Refining a Nanobody, Step by Step

Our target is a predicted transcriptional regulator from the Terrabacteria group, possibly a single domain of it.

Here is its sequence: MKFNPAIPIYLQIMDSLEKDIVTGTLHRGERIDSVRALADKFGVNLNTMQRACSELERQGILVTQRGIGRFVTEDDAVISSLKKAMTRQIVEEFKNGMKSIGHSNSDIVKIISEALKE

And here is the starting nanobody, numbered sequentially along the chain: QVQLQESGGGLVQAGGSLRLSCAASERTLSDMIVGWFRQGPGKEREFAAAISPIGGTTYYADSVKGRFTISRDNDKNTVYLQMNSLKPDDTAVYYCAAVYNYRVFLGEERRFYSYWGQGTQVTVSS

Computed backbone of the complex, before any changes:
Amino acid sequence: MKFNPAIPIYLQIMDSLEKDIVTGTLHRGERIDSVRALADKFGVNLNTMQRACSELERQGILVTQRGIGRFVTEDDAVISSLKKAMTRQIVEEFKNGMKSIGHSNSDIVKIISEALKE
Amino acid sequence: QVQLQESGGGLVQAGGSLRLSCAASERTLSDMIVGWFRQGPGKEREFAAAISPIGGTTYYADSVKGRFTISRDNDKNTVYLQMNSLKPDDTAVYYCAAVYNYRVFLGEERRFYSYWGQGTQVTVSS
Repeated sequence: MKFNPAIPIYLQIMDSLEKDIVTGTLHRGERIDSVRALADKFGVNLNTMQRACSELERQGILVTQRGIGRFVTEDDAVISSLKKAMTRQIVEEFKNGMKSIGHSNSDIVKIISEALKE
Repeated sequence: QVQLQESGGGLVQAGGSLRLSCAASERTLSDMIVGWFRQGPGKEREFAAAISPIGGTTYYADSVKGRFTISRDNDKNTVYLQMNSLKPDDTAVYYCAAVYNYRVFLGEERRFYSYWGQGTQVTVSS
């Protein structure tokens, strides 16, 4: 995985895993690879991967079953609220970006409506 | 455009309890991290607690952990801060703040928040 050097690596790992979860690439209730195996796959050190996984657990997105492994949550409400929150953040960043270069709300509507026709 | 209004402040004796409310003008708090900050006399505004839109995940400053509980009622578009075992050192103006994000561990930073209320005074007498 290529990382943007301007953003903390563990946040980019979280974003990648969150996208896999909300798209269903990682299914709810699915066992995920160990922290060591994930660190190898992403090409990152163990501590960075552990931090990403621990924050996902804190948020209830990953769940540890002691002695068995780490799993994507079974809770559809958590996955649905994650997708909703990711969507709202993307929309807000888009709105702020467009306004920062001088677009009004009506300009934004016209621009995105045309872009979606392409 | 999100307007936040705190309520529930007042005078309380040490050891007492108080519940603060943060209400929003629009039904958007369910999509936001909401945090509580406080500013004591002669002090900088400091983080107290935050709640995520995902799974109700919470985060607390060490100074309030175990005594304060942040919660959210999405039907009322309101976030609460339940403050128990209050001490004179808890005397401060309490501010609610909000931002469109979901990673609650980023919520300790004042600069992270986009919207702020006007504050409500809490005074804890000895």

All the structures and binding outcomes I describe come from computation, and none has been measured.

We begin with F105V and Y115L. Predicted affinity stands about level with that of the starting design, which remains our reference. In CDR3, Phe105 lies against the target's Tyr10, Leu11, Met14 and Glu55, while the smaller valine reaches only Glu55. Position 115 makes no lasting contact either way. New contacts may compensate, including one between the binder's Leu106 and the target's Leu11.

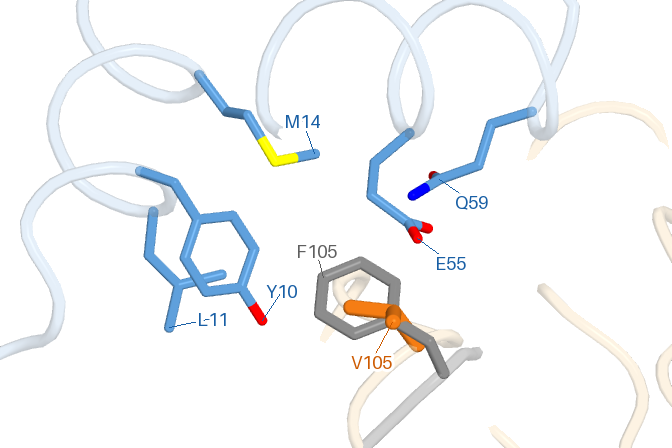
F105V beside the target's Tyr10, Leu11, Met14 and Glu55, with the old side chain gray, the new one orange and target residues blue. Here and below, any dashes link polar atoms that lie close in one sampled model; only those that persist from model to model count as bonds in the text.

With D31E and N101T, the modelled complex seems far more loosely bound. Asp31, in CDR1, forms salt bridges with the target's Lys84 and Arg88, and Asn101, in CDR3, grazes its Gln89. Glutamate keeps the charge but adds length, which might spoil the pairing. The variant has no reliable pose, however, so I can't separate the changes.

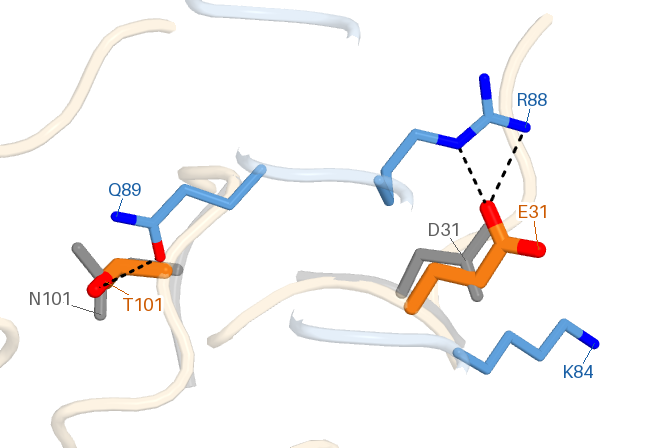
D31E and N101T with the target's Lys84, Arg88 and Gln89.

Next, CDR2 is altered by I54V and G55V. The binder's predicted grip tightens, and this becomes the reference. Val54 keeps isoleucine's contact with the target's Leu82. Where glycine only brushed the target's Ser81, Val55 hydrogen-bonds to it through the backbone and rests on Ala77. The binder's Pro53 also settles against Ala85. Small hydrophobic side chains plausibly fit this helical surface well.

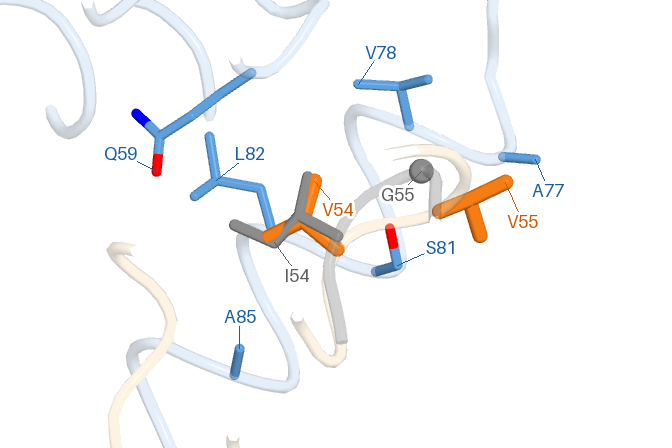
I54V and G55V with the target's Ala77, Ser81, Leu82 and Ala85.

There is reason to expect that T57K and Y100S make binding much weaker. Thr57, in CDR2, touches the target's Gln59, and Tyr100, in CDR3, lies along its Arg88 and Glu92, hydrogen-bonding to the arginine. Serine is probably too short to do that, while lysine adds charge near the target's Arg58. Without a dependable pose, either could be responsible.

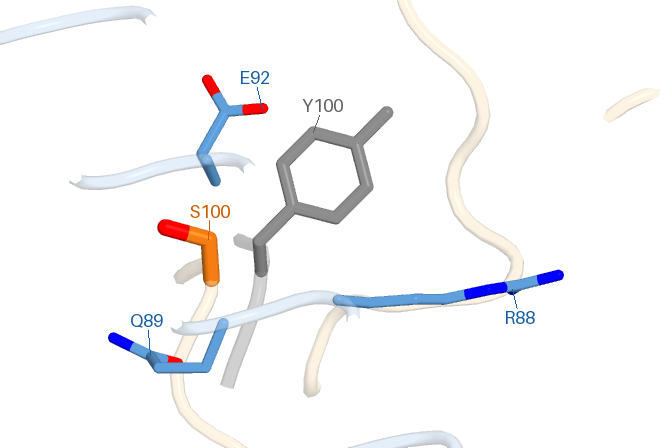
Y100S with the target's Arg88, Gln89 and Glu92.

Here's my read on the prediction for D31W and V54L: probably a large loss in affinity. Tryptophan cannot replace Asp31's salt bridges to the target's Lys84 and Arg88, and leucine presents a different shape to its Leu82. No convincing pose emerges, so these remain chemical guesses.

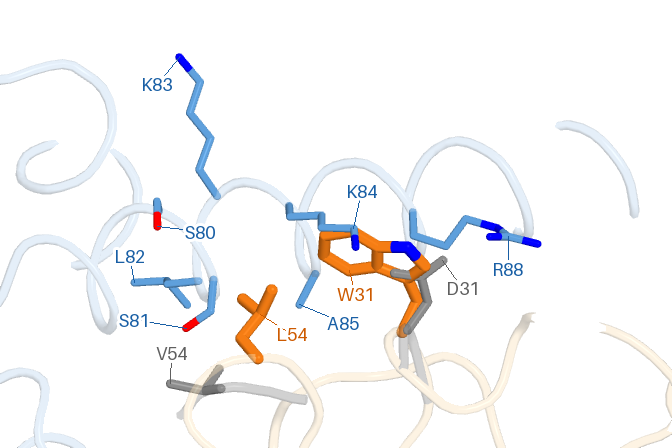
D31W and V54L laid onto the earlier design's pose, near the target's Leu82, Lys84 and Arg88.

As a result of T28Y and R103M, computed affinity decreases sharply. Thr28, in CDR1, hardly reaches the target's Arg88. Arg103, in CDR3, does more, leaning on the target's Met14 and pairing with its Glu18. Methionine keeps a long chain without the charge, so I suspect the missing salt bridge, though the variant cannot be placed with confidence.

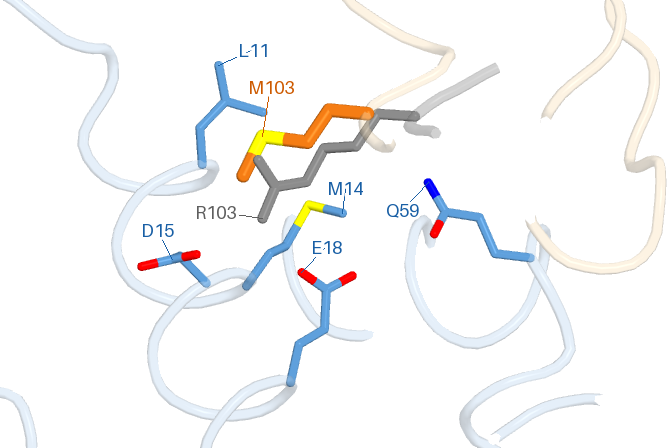
R103M with the target's Met14 and Glu18.

Predicted affinity after D31Y and R103L stands far below that of the reference. The binder gives up both the acid facing the target's Lys84 and Arg88 and the base facing its Glu18. The pose is too uncertain to read, but neither replacement can form a salt bridge.

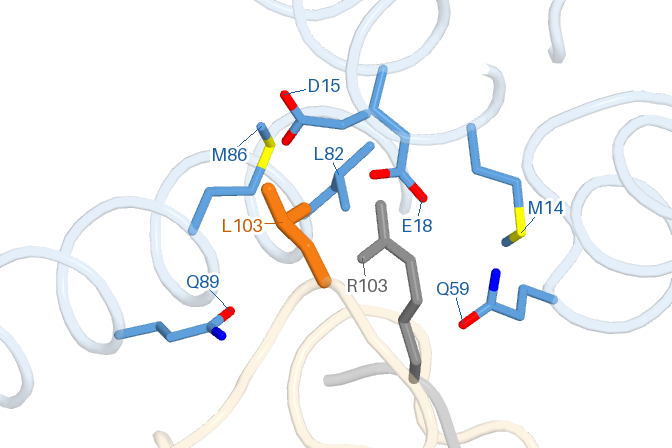
R103L laid onto the earlier design's pose, near the target's Met14 and Glu18.

With V54I and R103Y, the modelled complex seems more loosely bound. Ile54, our original residue, still touches the target's Leu82. Tyr103 spreads over its Leu11, Met14 and Glu18, but the salt bridge is gone, and the binder's Tyr102 loses hold of Glu18 too. I infer that extra packing is a poor substitute for charge here, although position 54 may contribute.

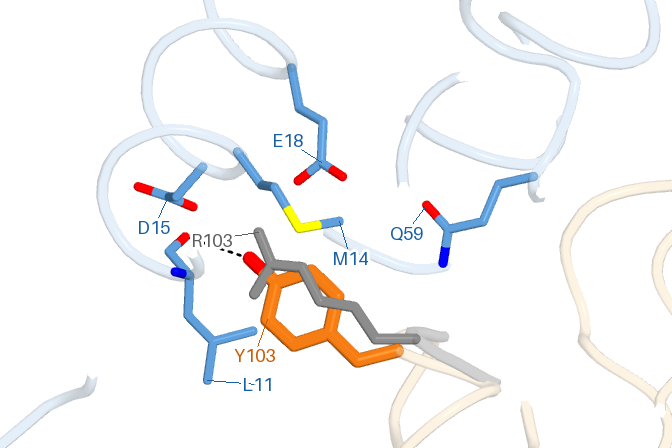
R103Y with the target's Leu11, Met14 and Glu18.

Now the binder is altered by I33T and T57Q. Its predicted grip tightens, and we carry both forward in a new reference. Position 33, in CDR1, has no stable contact before or after. Gln57 keeps threonine's contact with the target's Gln59 and adds a hydrogen bond to its backbone, presumably through longer reach. The binder's Arg27 also pairs with Glu92, though close to the target's like-charged Arg88 and Lys95. The gain belongs to the two changes together.

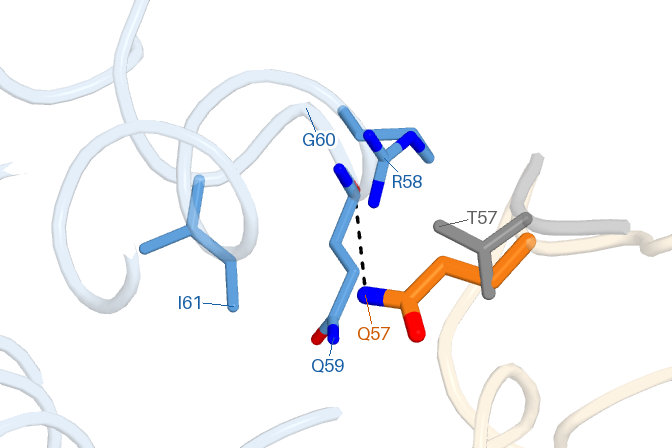
T57Q with the target's Arg58, Gln59 and Gly60.

There is reason to expect that V99G and S114D make binding neither stronger nor weaker, so the reference stays. Neither CDR3 position steadily touches the target, with the old residue or the new. Nearby, the binder's Leu106 picks up the target's Leu11 while Asn101 lets go of Gln89, perhaps an even trade.

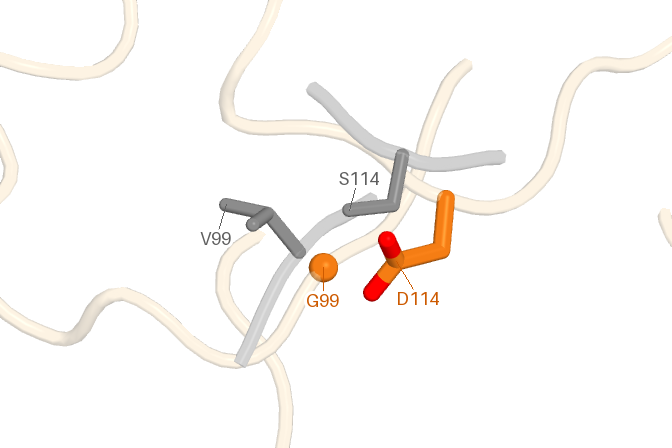
V99G and S114D, with no target residue close enough to draw.

My read on the model for G56D and N101E: probably a loss in affinity. Position 56, in CDR2, stays out of contact. Glu101 hydrogen-bonds to the target's Gln89, which asparagine simply rested against. But the binder's Tyr102 loses its backbone bond to that glutamine, and Pro53 leaves the target's Ala85. The new bond may come at its neighbor's expense.

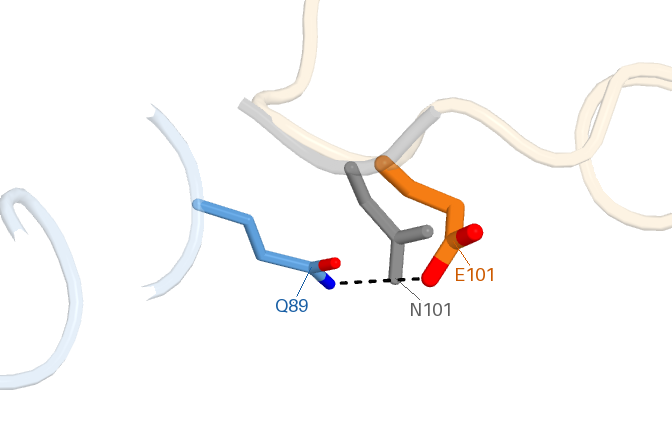
N101E with the target's Gln89.

As a result of S30G and V55T, predicted affinity decreases. Position 30, in CDR1, has no lasting contact in either form. Threonine is about valine's size but polar, and it leaves the target's Ala77 and Ser81 for Val78 and the backbone of Gln59. The binder's Gln57 loses its own bond to that backbone, and Pro53 slips off Ala85. The hydroxyl may be drawing the loop out of place.

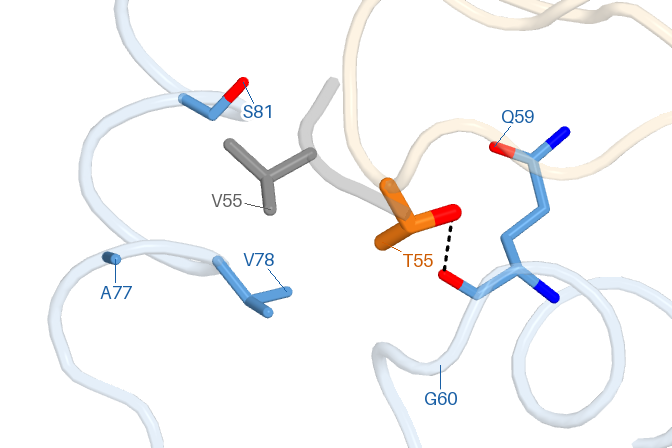
V55T with the target's Gln59, Ala77, Val78 and Ser81.

Computed affinity after V55Y and Y100N stands below that of the reference. Tyr55 keeps the contact with the target's Ala77 and the backbone bond to Ser81, and reaches Val78. Asn100 still touches its Glu92 but loses Arg88 entirely. The pose shifts, which could reflect added bulk at 55, the missing ring at 100, or both.

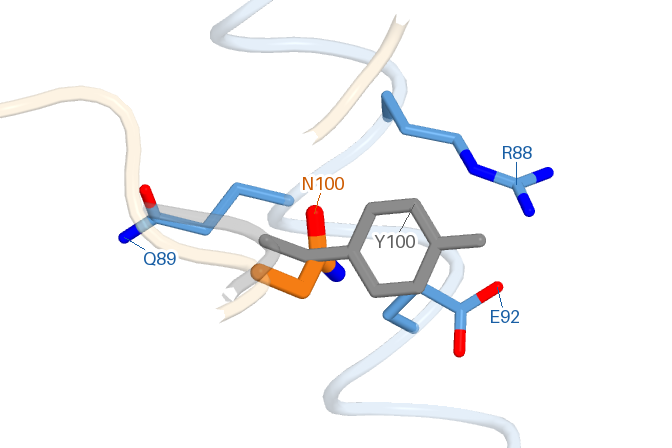
Y100N with the target's Arg88, Gln89 and Glu92.

With F105L and L106K, the modelled complex seems about as tightly bound, and we keep the reference. Leu105 holds on to the target's Leu11, Met14 and Glu55 while giving up Tyr10 and Gln59. Position 106 only skims the surface, as leucine or lysine. As with valine earlier, a smaller hydrophobic residue appears sufficient at 105.

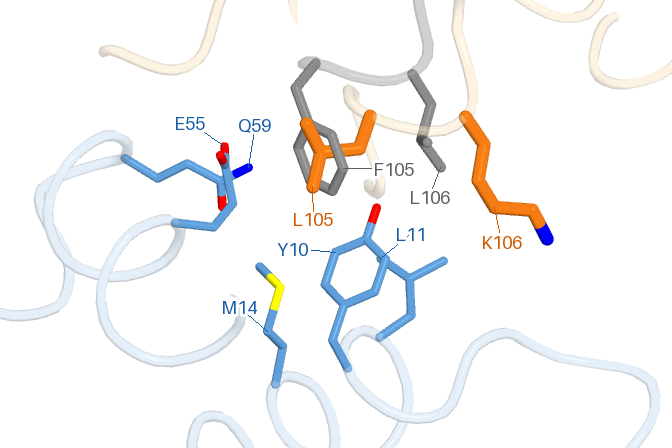
F105L and L106K with the target's Tyr10, Leu11, Met14 and Glu55.

Then the binder is altered by P53F and Y102K. Its predicted grip loosens greatly. Tyr102 lies across the target's Glu18, Leu82, Ala85, Met86 and Gln89. Lysine forms a salt bridge with Glu18 but otherwise retains only Leu82. Phe53 still meets Ala85, yet the pose shifts and both CDR2 valines lose packing. The salt bridge apparently cannot offset losing one ring and accommodating another.

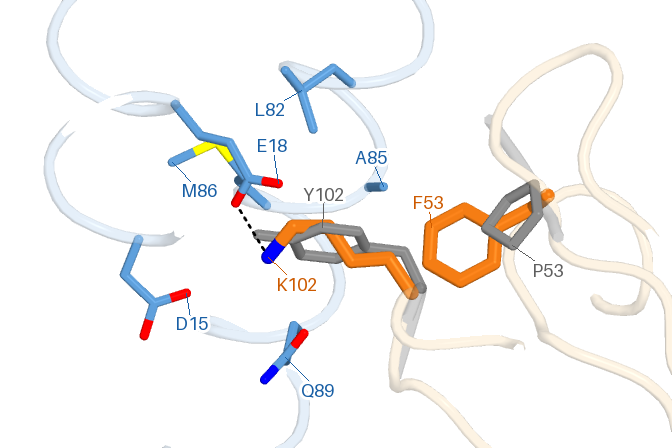
Y102K and P53F with the target's Glu18, Leu82, Ala85 and Met86.

There is reason to expect that R27Q and Y102F leave binding about as strong, and the reference stands. Phe102 loses the hydrogen bond to the target's Glu18 but keeps all the packing and the backbone bond to Gln89, suggesting that the ring matters more than its hydroxyl. Gln27, in CDR1, sheds both the attraction to the target's Glu92 and the repulsion from Arg88 and Lys95, which may cancel.

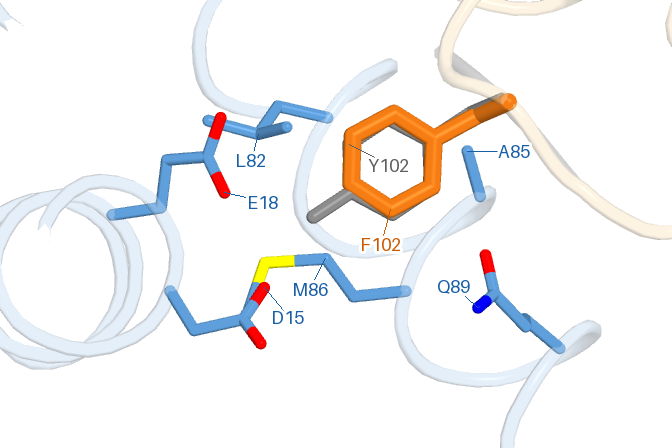
Y102F with the target's Glu18, Leu82, Ala85, Met86 and Gln89.

Here's my read on the prediction for D31N and V55T: probably a large loss in affinity. Asn31 still rests on the target's Arg88 but forms no salt bridge with it or with Lys84. Thr55 turns toward the target's Gln59 and Val78, as before. Since V55T cost less alongside S30G, the missing charge at 31 likely explains the deeper fall.

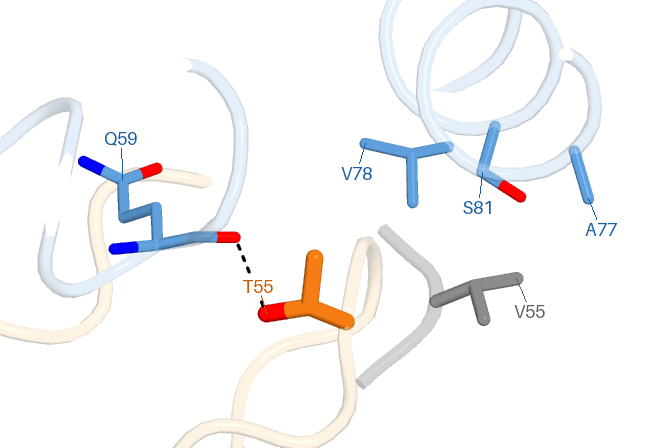
V55T with the target's Gln59, Ala77, Val78 and Ser81.

As a result of Y102H and R103Y, computed affinity decreases, and the binder adopts a different pose. Both new residues hydrogen-bond to the target's Asp15, and neither holds Glu18. His102 abandons the hydrophobic patch, while Tyr103 moves from the target's Met14 to Met86 and Gln89. I infer that the original pair helps set the binder's orientation.

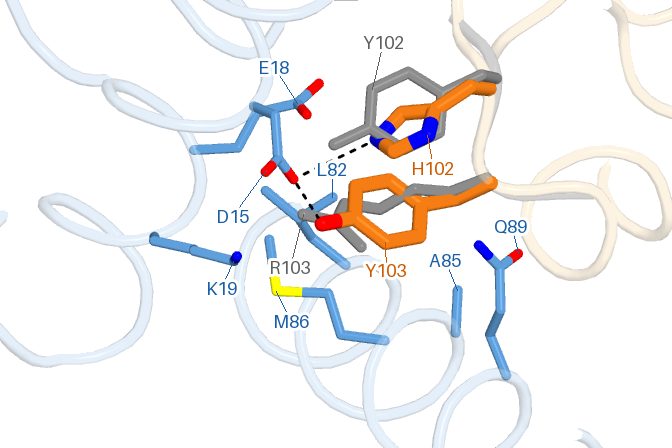
Y102H and R103Y near the target's Asp15, Glu18, Met86 and Gln89, with the old binder laid onto the new pose.

That leaves the reference carrying I33T, I54V, G55V and T57Q as our best design. It is predicted to bind far better than the start, with moderate confidence in the modelled interface.

Its sequence is: QVQLQESGGGLVQAGGSLRLSCAASERTLSDMTVGWFRQGPGKEREFAAAISPVVGQTYYADSVKGRFTISRDNDKNTVYLQMNSLKPDDTAVYYCAAVYNYRVFLGEERRFYSYWGQGTQVTVSS

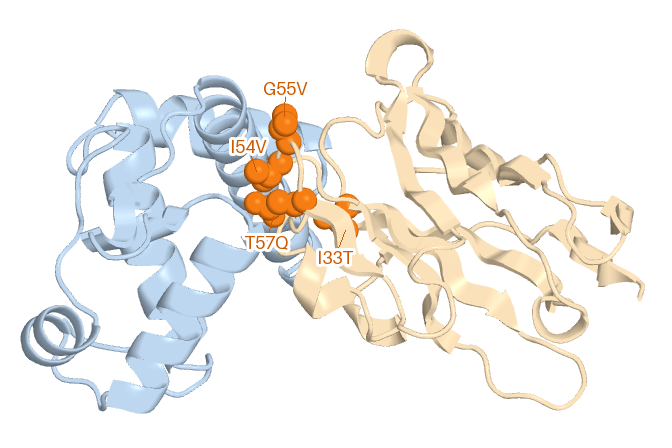
The final complex, with the target pale blue, the binder pale orange and side chains that differ from the start as orange spheres.

So what does this target want? The predictions favor matched charges on either side of an aromatic center. That means aspartate at binder position 31 for the target's Lys84 and Arg88, and arginine at 103 for its Glu18. Between them, they favor tyrosine or phenylalanine at 102 over the target's Leu82, Ala85 and Met86, and tyrosine at 100 along Arg88 and Glu92.

In CDR2, they favor compact hydrophobic residues against the helix running from the target's Ala77 to Ala85, with proline at 53 and valines at 54 and 55, plus glutamine at 57 to reach the backbone of Gln59. Position 105 appears to accept hydrophobic residues of several sizes, and 27, 99, 106, 114 and 115 look tolerant.

Every step paired its changes, so these assignments are inferences. Still, the predictions argue against replacing Asp31 or Arg103, giving up the large ring at 100 or 102, putting threonine at 55, or gaining a polar contact at the price of those around it.